# Reading the interface between a minibinder and ClpS

Let's begin on the surface that the binder covered. It belonged to ClpS, the adapter protein of the ATP-dependent Clp protease, and it was mostly helical, with hydrophobic side chains lying among acidic ones.

Here was the target: MSLKNEILEQQKLAQPKLFKVLLLNDDITTMEFVVDVLINIFHHDFEKASAIMLEIHHQGSGVCGIYTEEIALSKKQQVDIAAKNNNFPLQTRIEEQ

And here was the starting binder, 87 residues long: NFYANQIASHKRYLKGAQRHIKANKALVKIKAGLGAPDEEYTAKEKAVMEEYAGDSLEESQEKLQLAQDFAELQKQMIAKNEKKLAQ

The structures and outcomes were all computed rather than measured, so take every effect on binding as a prediction.

At the outset, the binder's helix 1 laid F2 and Q6 against the target's T30, with H10 and Y13 around the target's M31. Its helix 3 presented K63, L66, D69, F70 and L73, mostly to the target's stretch from F46 to H57. We'll compare each mutant with the baseline, meaning the best design up to that point. Changes always refer to binder residues.

## 1. D69→T

The binder bearing D69→T was predicted to stick to the target far worse than the baseline. D69, on helix 3, had rested against the target's L54. Threonine branches close to the backbone, which can be awkward in a helix, but the mutant could not be placed reliably, so the cause stayed open.

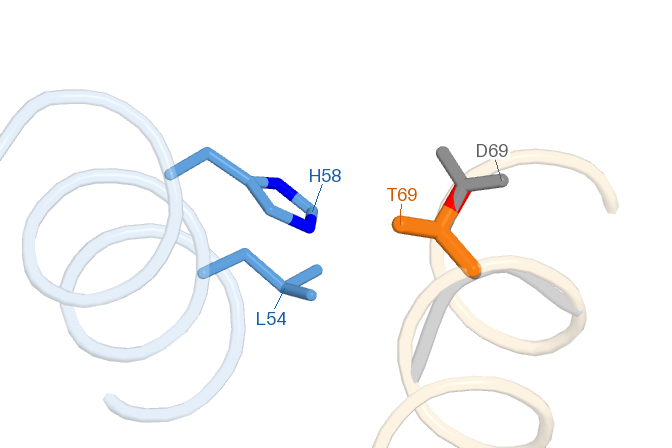
D69→T is overlaid on the baseline pose near target L54 and H58, with the old side chain gray, the new one orange and target residues blue. Only one of the repeated predictions is pictured each time, with dashes for its possible hydrogen bonds; the text follows the consensus of the predictions, so the two can differ.

## 2. Q6→T

The Q6→T mutant's computed binding fell far short of the baseline's. Glutamine had reached from helix 1 to T30, in a target loop. Threonine made no lasting contact and the binder shifted, so the shorter side chain may have lacked the reach.

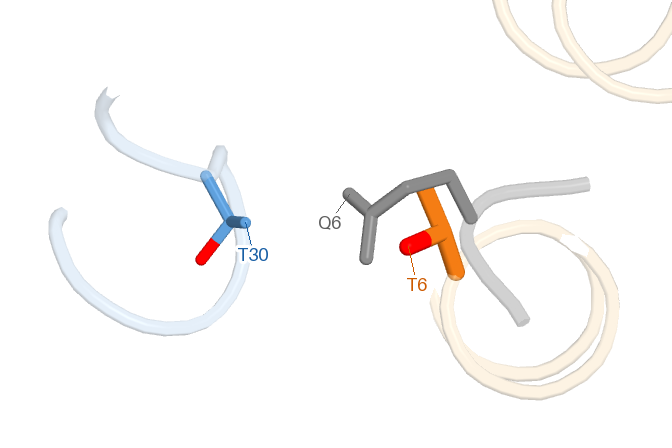
Q6→T is shown with target T30.

## 3. L66→M

With L66→M in place, the binder underperformed the baseline in the prediction. Leucine on helix 3 had sat against the target's E47 and A51, whereas methionine left both for L54. A compact, branched side chain seemed to suit this spot better than a long, flexible one.

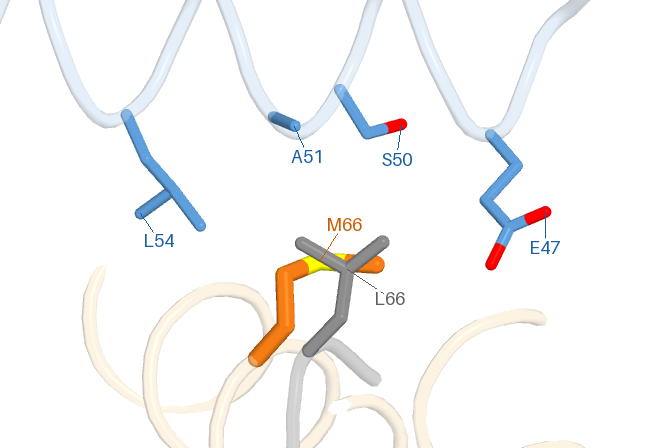
L66→M appears among target E47, S50, A51 and L54.

## 4. F70→R + L73→F

When F70→R + L73→F was modeled, the complex was severely destabilized. These helix 3 residues had together covered the target's M31, F46, S50, M53, L54 and H57, and the mutant had no dependable pose. A charge on that largely nonpolar surface could have been costly, as could the added bulk at 73, but we couldn't separate the two.

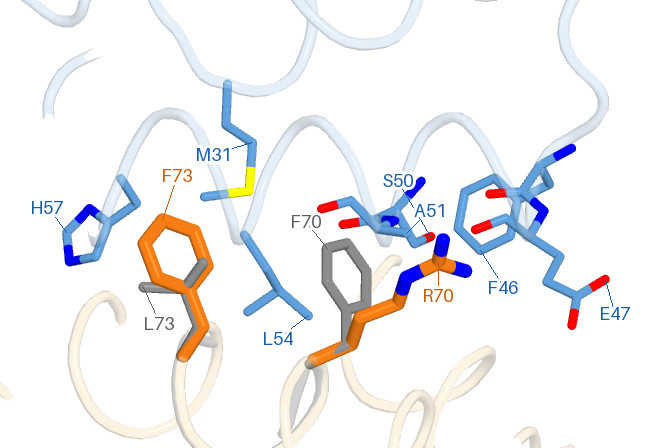
F70→R + L73→F is overlaid on the baseline pose near target M31, F46, L54 and H57.

## 5. F2→N

The binder carrying F2→N was expected to hold the target far more weakly than the baseline. The ring at the start of helix 1 had leaned on the target's T30, while asparagine found no steady partner. The binder also moved, and its F70 came off the target's M31. Perhaps the ring had helped to seat the whole interface.

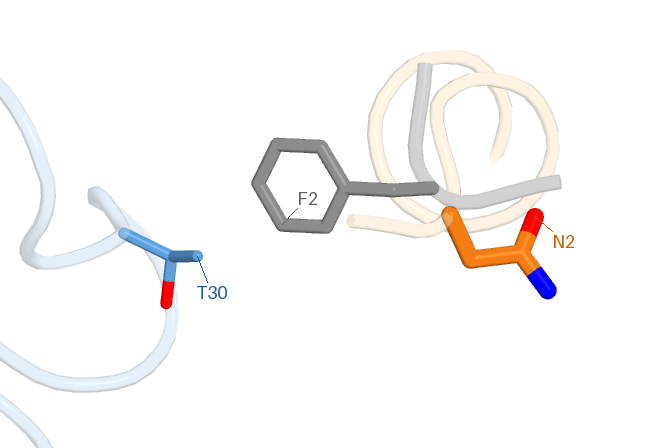
F2→N is shown with target T30.

## 6. G16→R

The G16→R mutant's predicted binding outperformed the baseline, which until then had been the starting design. Glycine on helix 1 had made no regular contact, but arginine lay against the target's F46. The binder's S9 also gained a hydrogen bond, and its R12 a salt bridge, to the target's E32, although binder E51 came near the like-charged target D45.

Covering F46 probably helped, and replacing glycine may have steadied the helix. This mutant became the baseline.

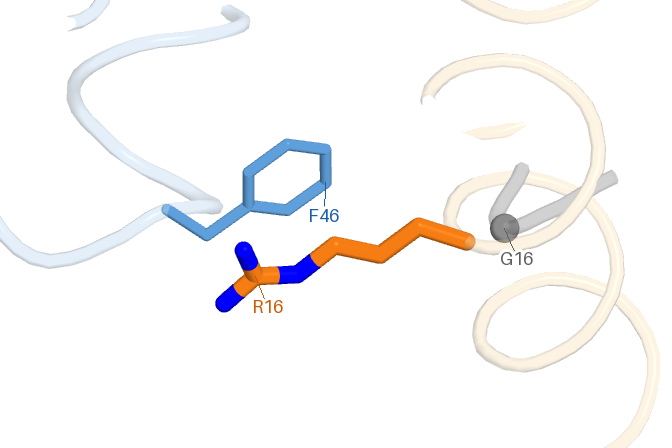
G16→R appears beside target F46.

## 7. Q74→E

With Q74→E in place, the binder's computed performance dropped far below the baseline. Glutamine on helix 3 had only grazed the target's M31, and glutamate pressed against it. Binder S9 gained packing on target E32, and binder Y13 a hydrogen bond to target D36, yet these did not compensate. The likely cost was a negative charge held against methionine on an already acidic surface.

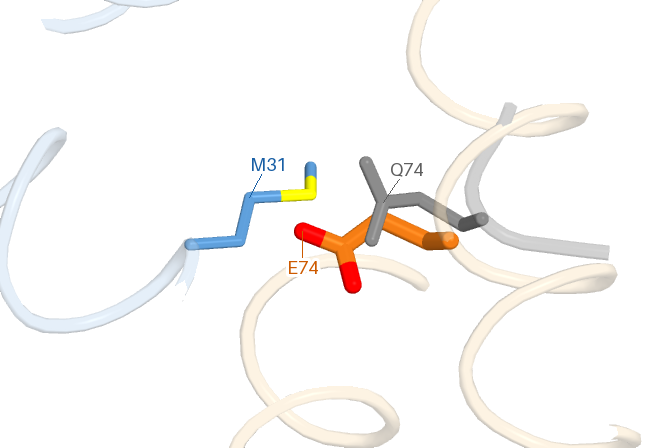
Q74→E is shown with target M31.

## 8. Q6→Y

Modeling Q6→Y left the complex much less stable than the baseline. Tyrosine touched the target's T30 just as glutamine had, so the contacts did not explain the loss. Both a smaller and a larger replacement had now fared badly here.

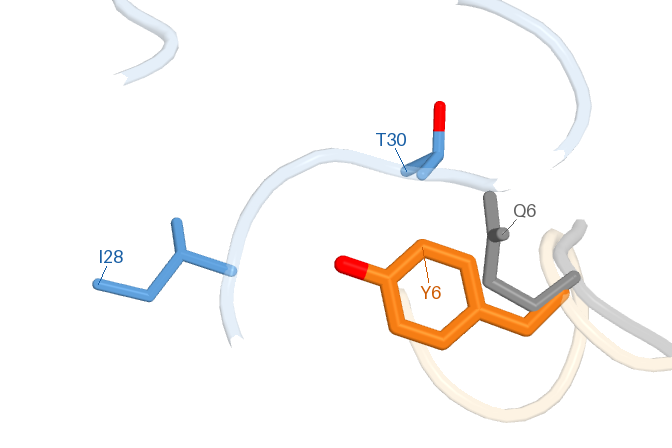
Q6→Y appears near target I28 and T30.

## 9. L66→I + Q74→I

The binder bearing L66→I + Q74→I was predicted to stick better than the baseline. I66 kept leucine's contacts with the target's E47 and A51 and added S50, while I74, like glutamine, only brushed the target's M31.

Now look at helix 1, where the binder's F2 reached target I28, and its Y13 and R16 formed a hydrogen bond and a salt bridge, respectively, with target D36. Binder E51 no longer sat near target D45, though binder Q6 and F70 lost their respective contacts with target T30 and M31. A snugger fit at 66 was plausible, but this mutant alone could not assign the credit. Both changes were carried forward.

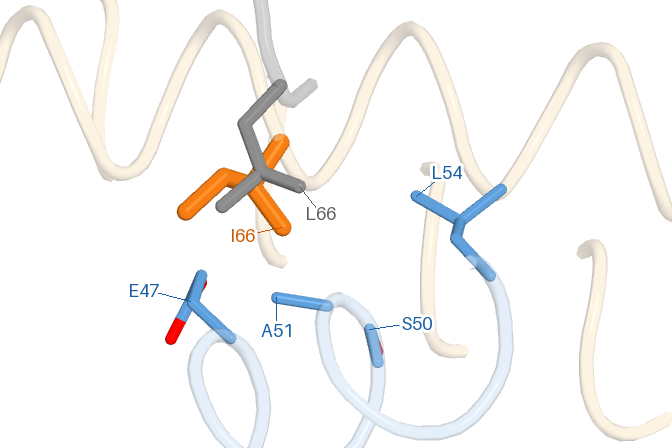
L66→I is shown among target E47, S50, A51 and L54.

## 10. F70→N

When F70→N was modeled, the stability of the complex was essentially unaffected. Phenylalanine had spanned the target's V35, F46, S50, M53 and L54. Asparagine kept only S50, to which it made a hydrogen bond. Meanwhile binder R12 settled against target E32, and binder Y13 gained target M31 while losing its bond to D36.

The new contacts may have offset the missing ring, which was less essential than its footprint suggested. The baseline kept F70.

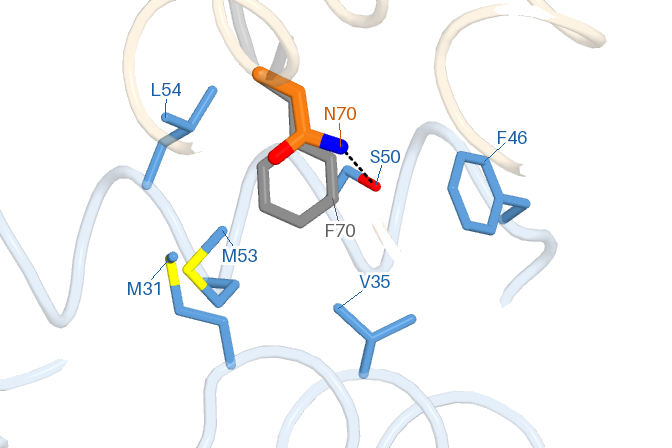
F70→N appears with target M31, V35, F46, S50, M53 and L54.

## 11. Y13→L

The binder with Y13→L was expected to hold the target more tightly than the baseline. Tyrosine on helix 1 had contacted the target's E32, V35 and F46 and hydrogen-bonded to D36. Leucine gave up that bond, kept the packing and added the target's M31, while binder R12 drew against target E32.

A compact hydrophobic side chain apparently fitted this patch well enough to outweigh the lost bond. L13 joined the baseline.

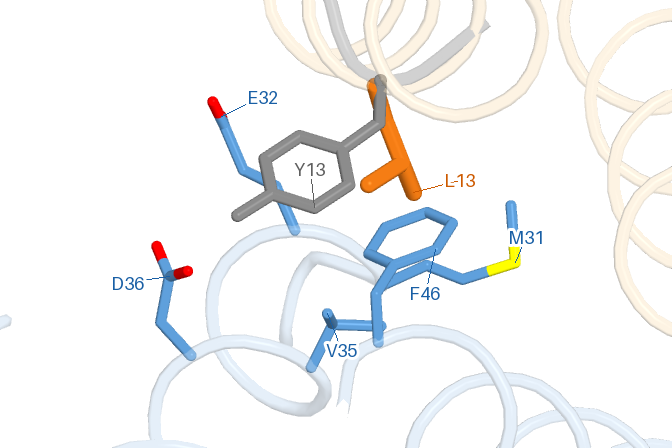
Y13→L is shown with target M31, E32, V35, D36 and F46.

## 12. R16→I

The R16→I mutant's computed binding paralleled the baseline's. Isoleucine still covered the target's F46, but the salt bridge to target D36 was gone, and binder L13 slipped off F46. Think back to the glycine: having a side chain against F46 seemed to matter more here than having a charge. R16 stayed.

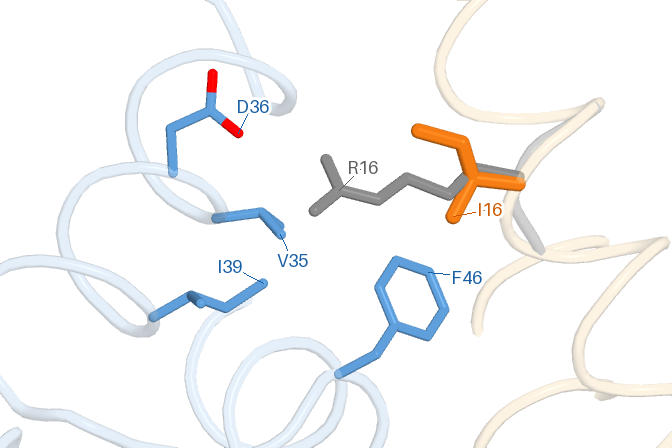
R16→I appears among target V35, D36, I39 and F46.

## 13. H20→R + M77→K

With H20→R + M77→K in place, the binder roughly matched the baseline's predicted binding. On helix 1, arginine kept histidine's packing against the target's F46 and E47, exchanging a hydrogen bond to E47 for a salt bridge. On helix 3, lysine kept methionine's contact with the target's M31 but lost H57. Binder Q6 also gained a hydrogen bond to the backbone of target I28. Gains and losses may have canceled, or all been small, and neither change was kept.

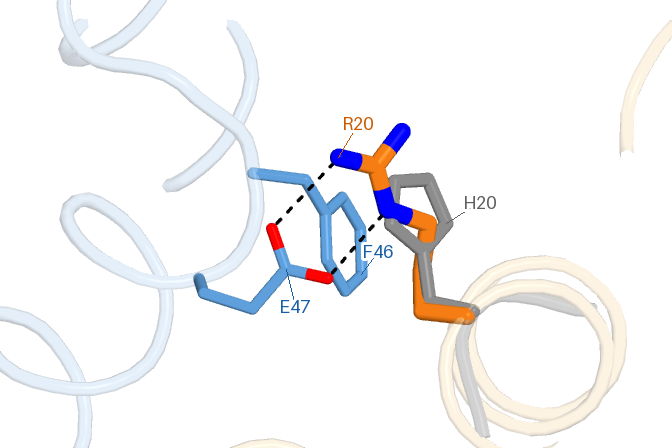
H20→R from the double mutant is shown with target F46 and E47.

## 14. H20→R

Modeled alone, H20→R left the complex about as stable as the baseline. Arginine again lay against the target's F46 and E47, this time with neither the hydrogen bond nor a salt bridge. That suggested the polar link was dispensable, and that M77→K had made little difference either. The baseline retained H20.

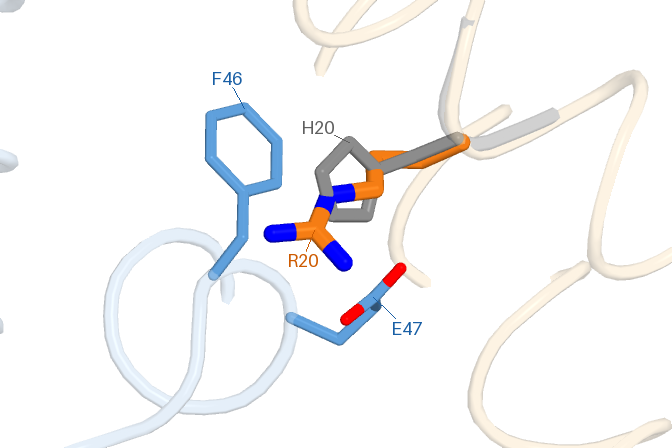
H20→R appears beside target F46 and E47.

## 15. K29→Y

The binder bearing K29→Y was predicted to stick about as well as the baseline. Neither side chain engaged the target consistently from this position farther along helix 1, which probably explained the indifference. K29 remained.

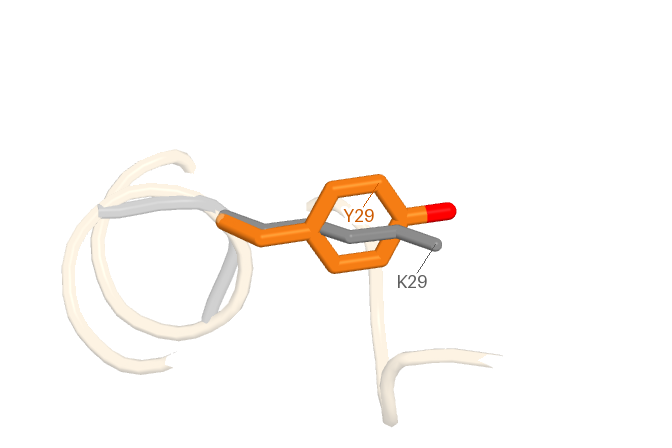
K29→Y is shown with no target residue near enough to draw.

## 16. Y52→L

The Y52→L mutant's modeled binding was on a par with the baseline's. From helix 2, tyrosine had touched the target's D45 and E47 and hydrogen-bonded to E47. Leucine scarcely reached either. Those contacts seemed to add little, perhaps because water could satisfy the acidic groups just as well. The change was not carried forward.

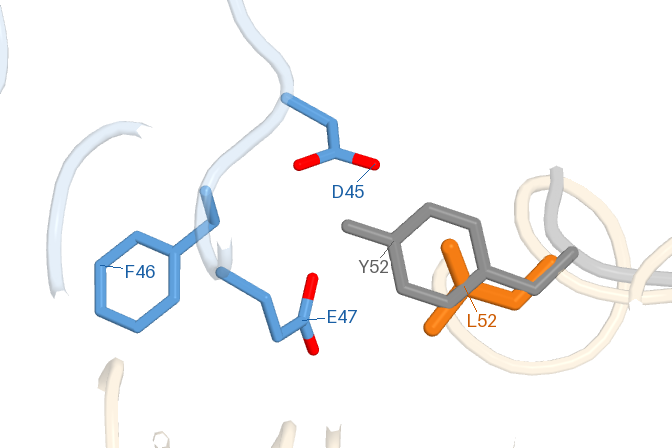
Y52→L appears near target D45, F46 and E47.

## 17. I74→Q

With I74→Q restoring the original residue, the binder was computed to perform much like the baseline. Isoleucine had by now settled against the target's M31, and glutamine only skimmed it. Binder H10 picked up M31, while binder L13 lost target F46.

This pointed to L66→I as the likelier source of the gain in mutant 9, although position 13 had changed in between. The baseline kept I74.

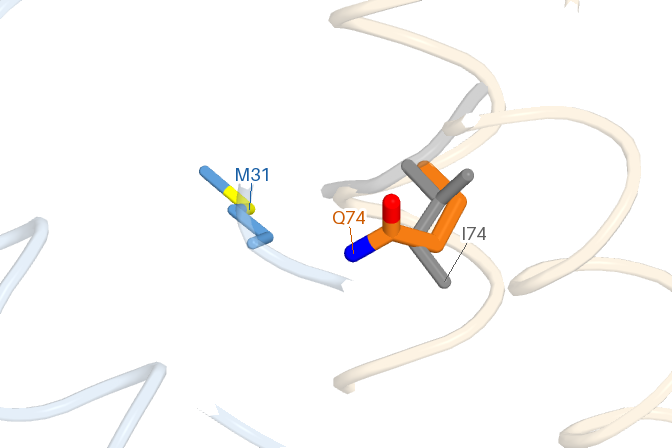
I74→Q is shown with target M31.

## What ClpS asked of a binder

The best design overall was mutant 11, which carried Y13→L + G16→R + L66→I + Q74→I. It was predicted to bind far better than the start, with a confidently modeled interface.

Here was its sequence: NFYANQIASHKRLLKRAQRHIKANKALVKIKAGLGAPDEEYTAKEKAVMEEYAGDSLEESQEKLQIAQDFAELIKQMIAKNEKKLAQ

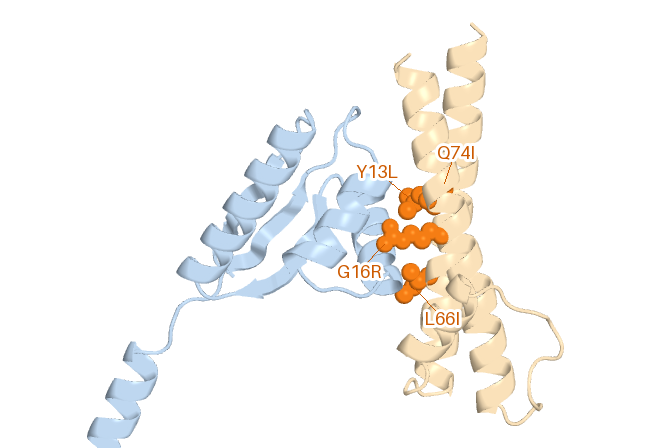
The whole final complex shows the target in pale blue and the binder in pale orange, with side chains that differ from the start as orange spheres.

So what did the predictions favor? On the binder's helix 1, they favored leucine at 13 against the target's M31, V35 and F46, and a substantial side chain at 16 over F46, whether arginine or isoleucine. Beside the target loop holding I28 and T30, they preferred phenylalanine at 2 and glutamine at 6 to the alternatives tried. Binder S9 and R12 supplied polar partners for target E32, though neither was varied.

On helix 3, they appeared to favor isoleucine at 66, against the target's E47, S50 and A51. Binder F70, L73, I74 and M77 covered the surface around target M31 and L54, with asparagine tolerated at 70 and glutamine at 74. Individual polar bonds from binder positions 16, 20 and 52 looked expendable.

The changes to avoid were threonine at 69, methionine at 66, glutamate at 74, and arginine at 70 paired with phenylalanine at 73. Overall, the predictions favored well-fitted packing on the target's hydrophobic patch, with no added negative charge beside its M31.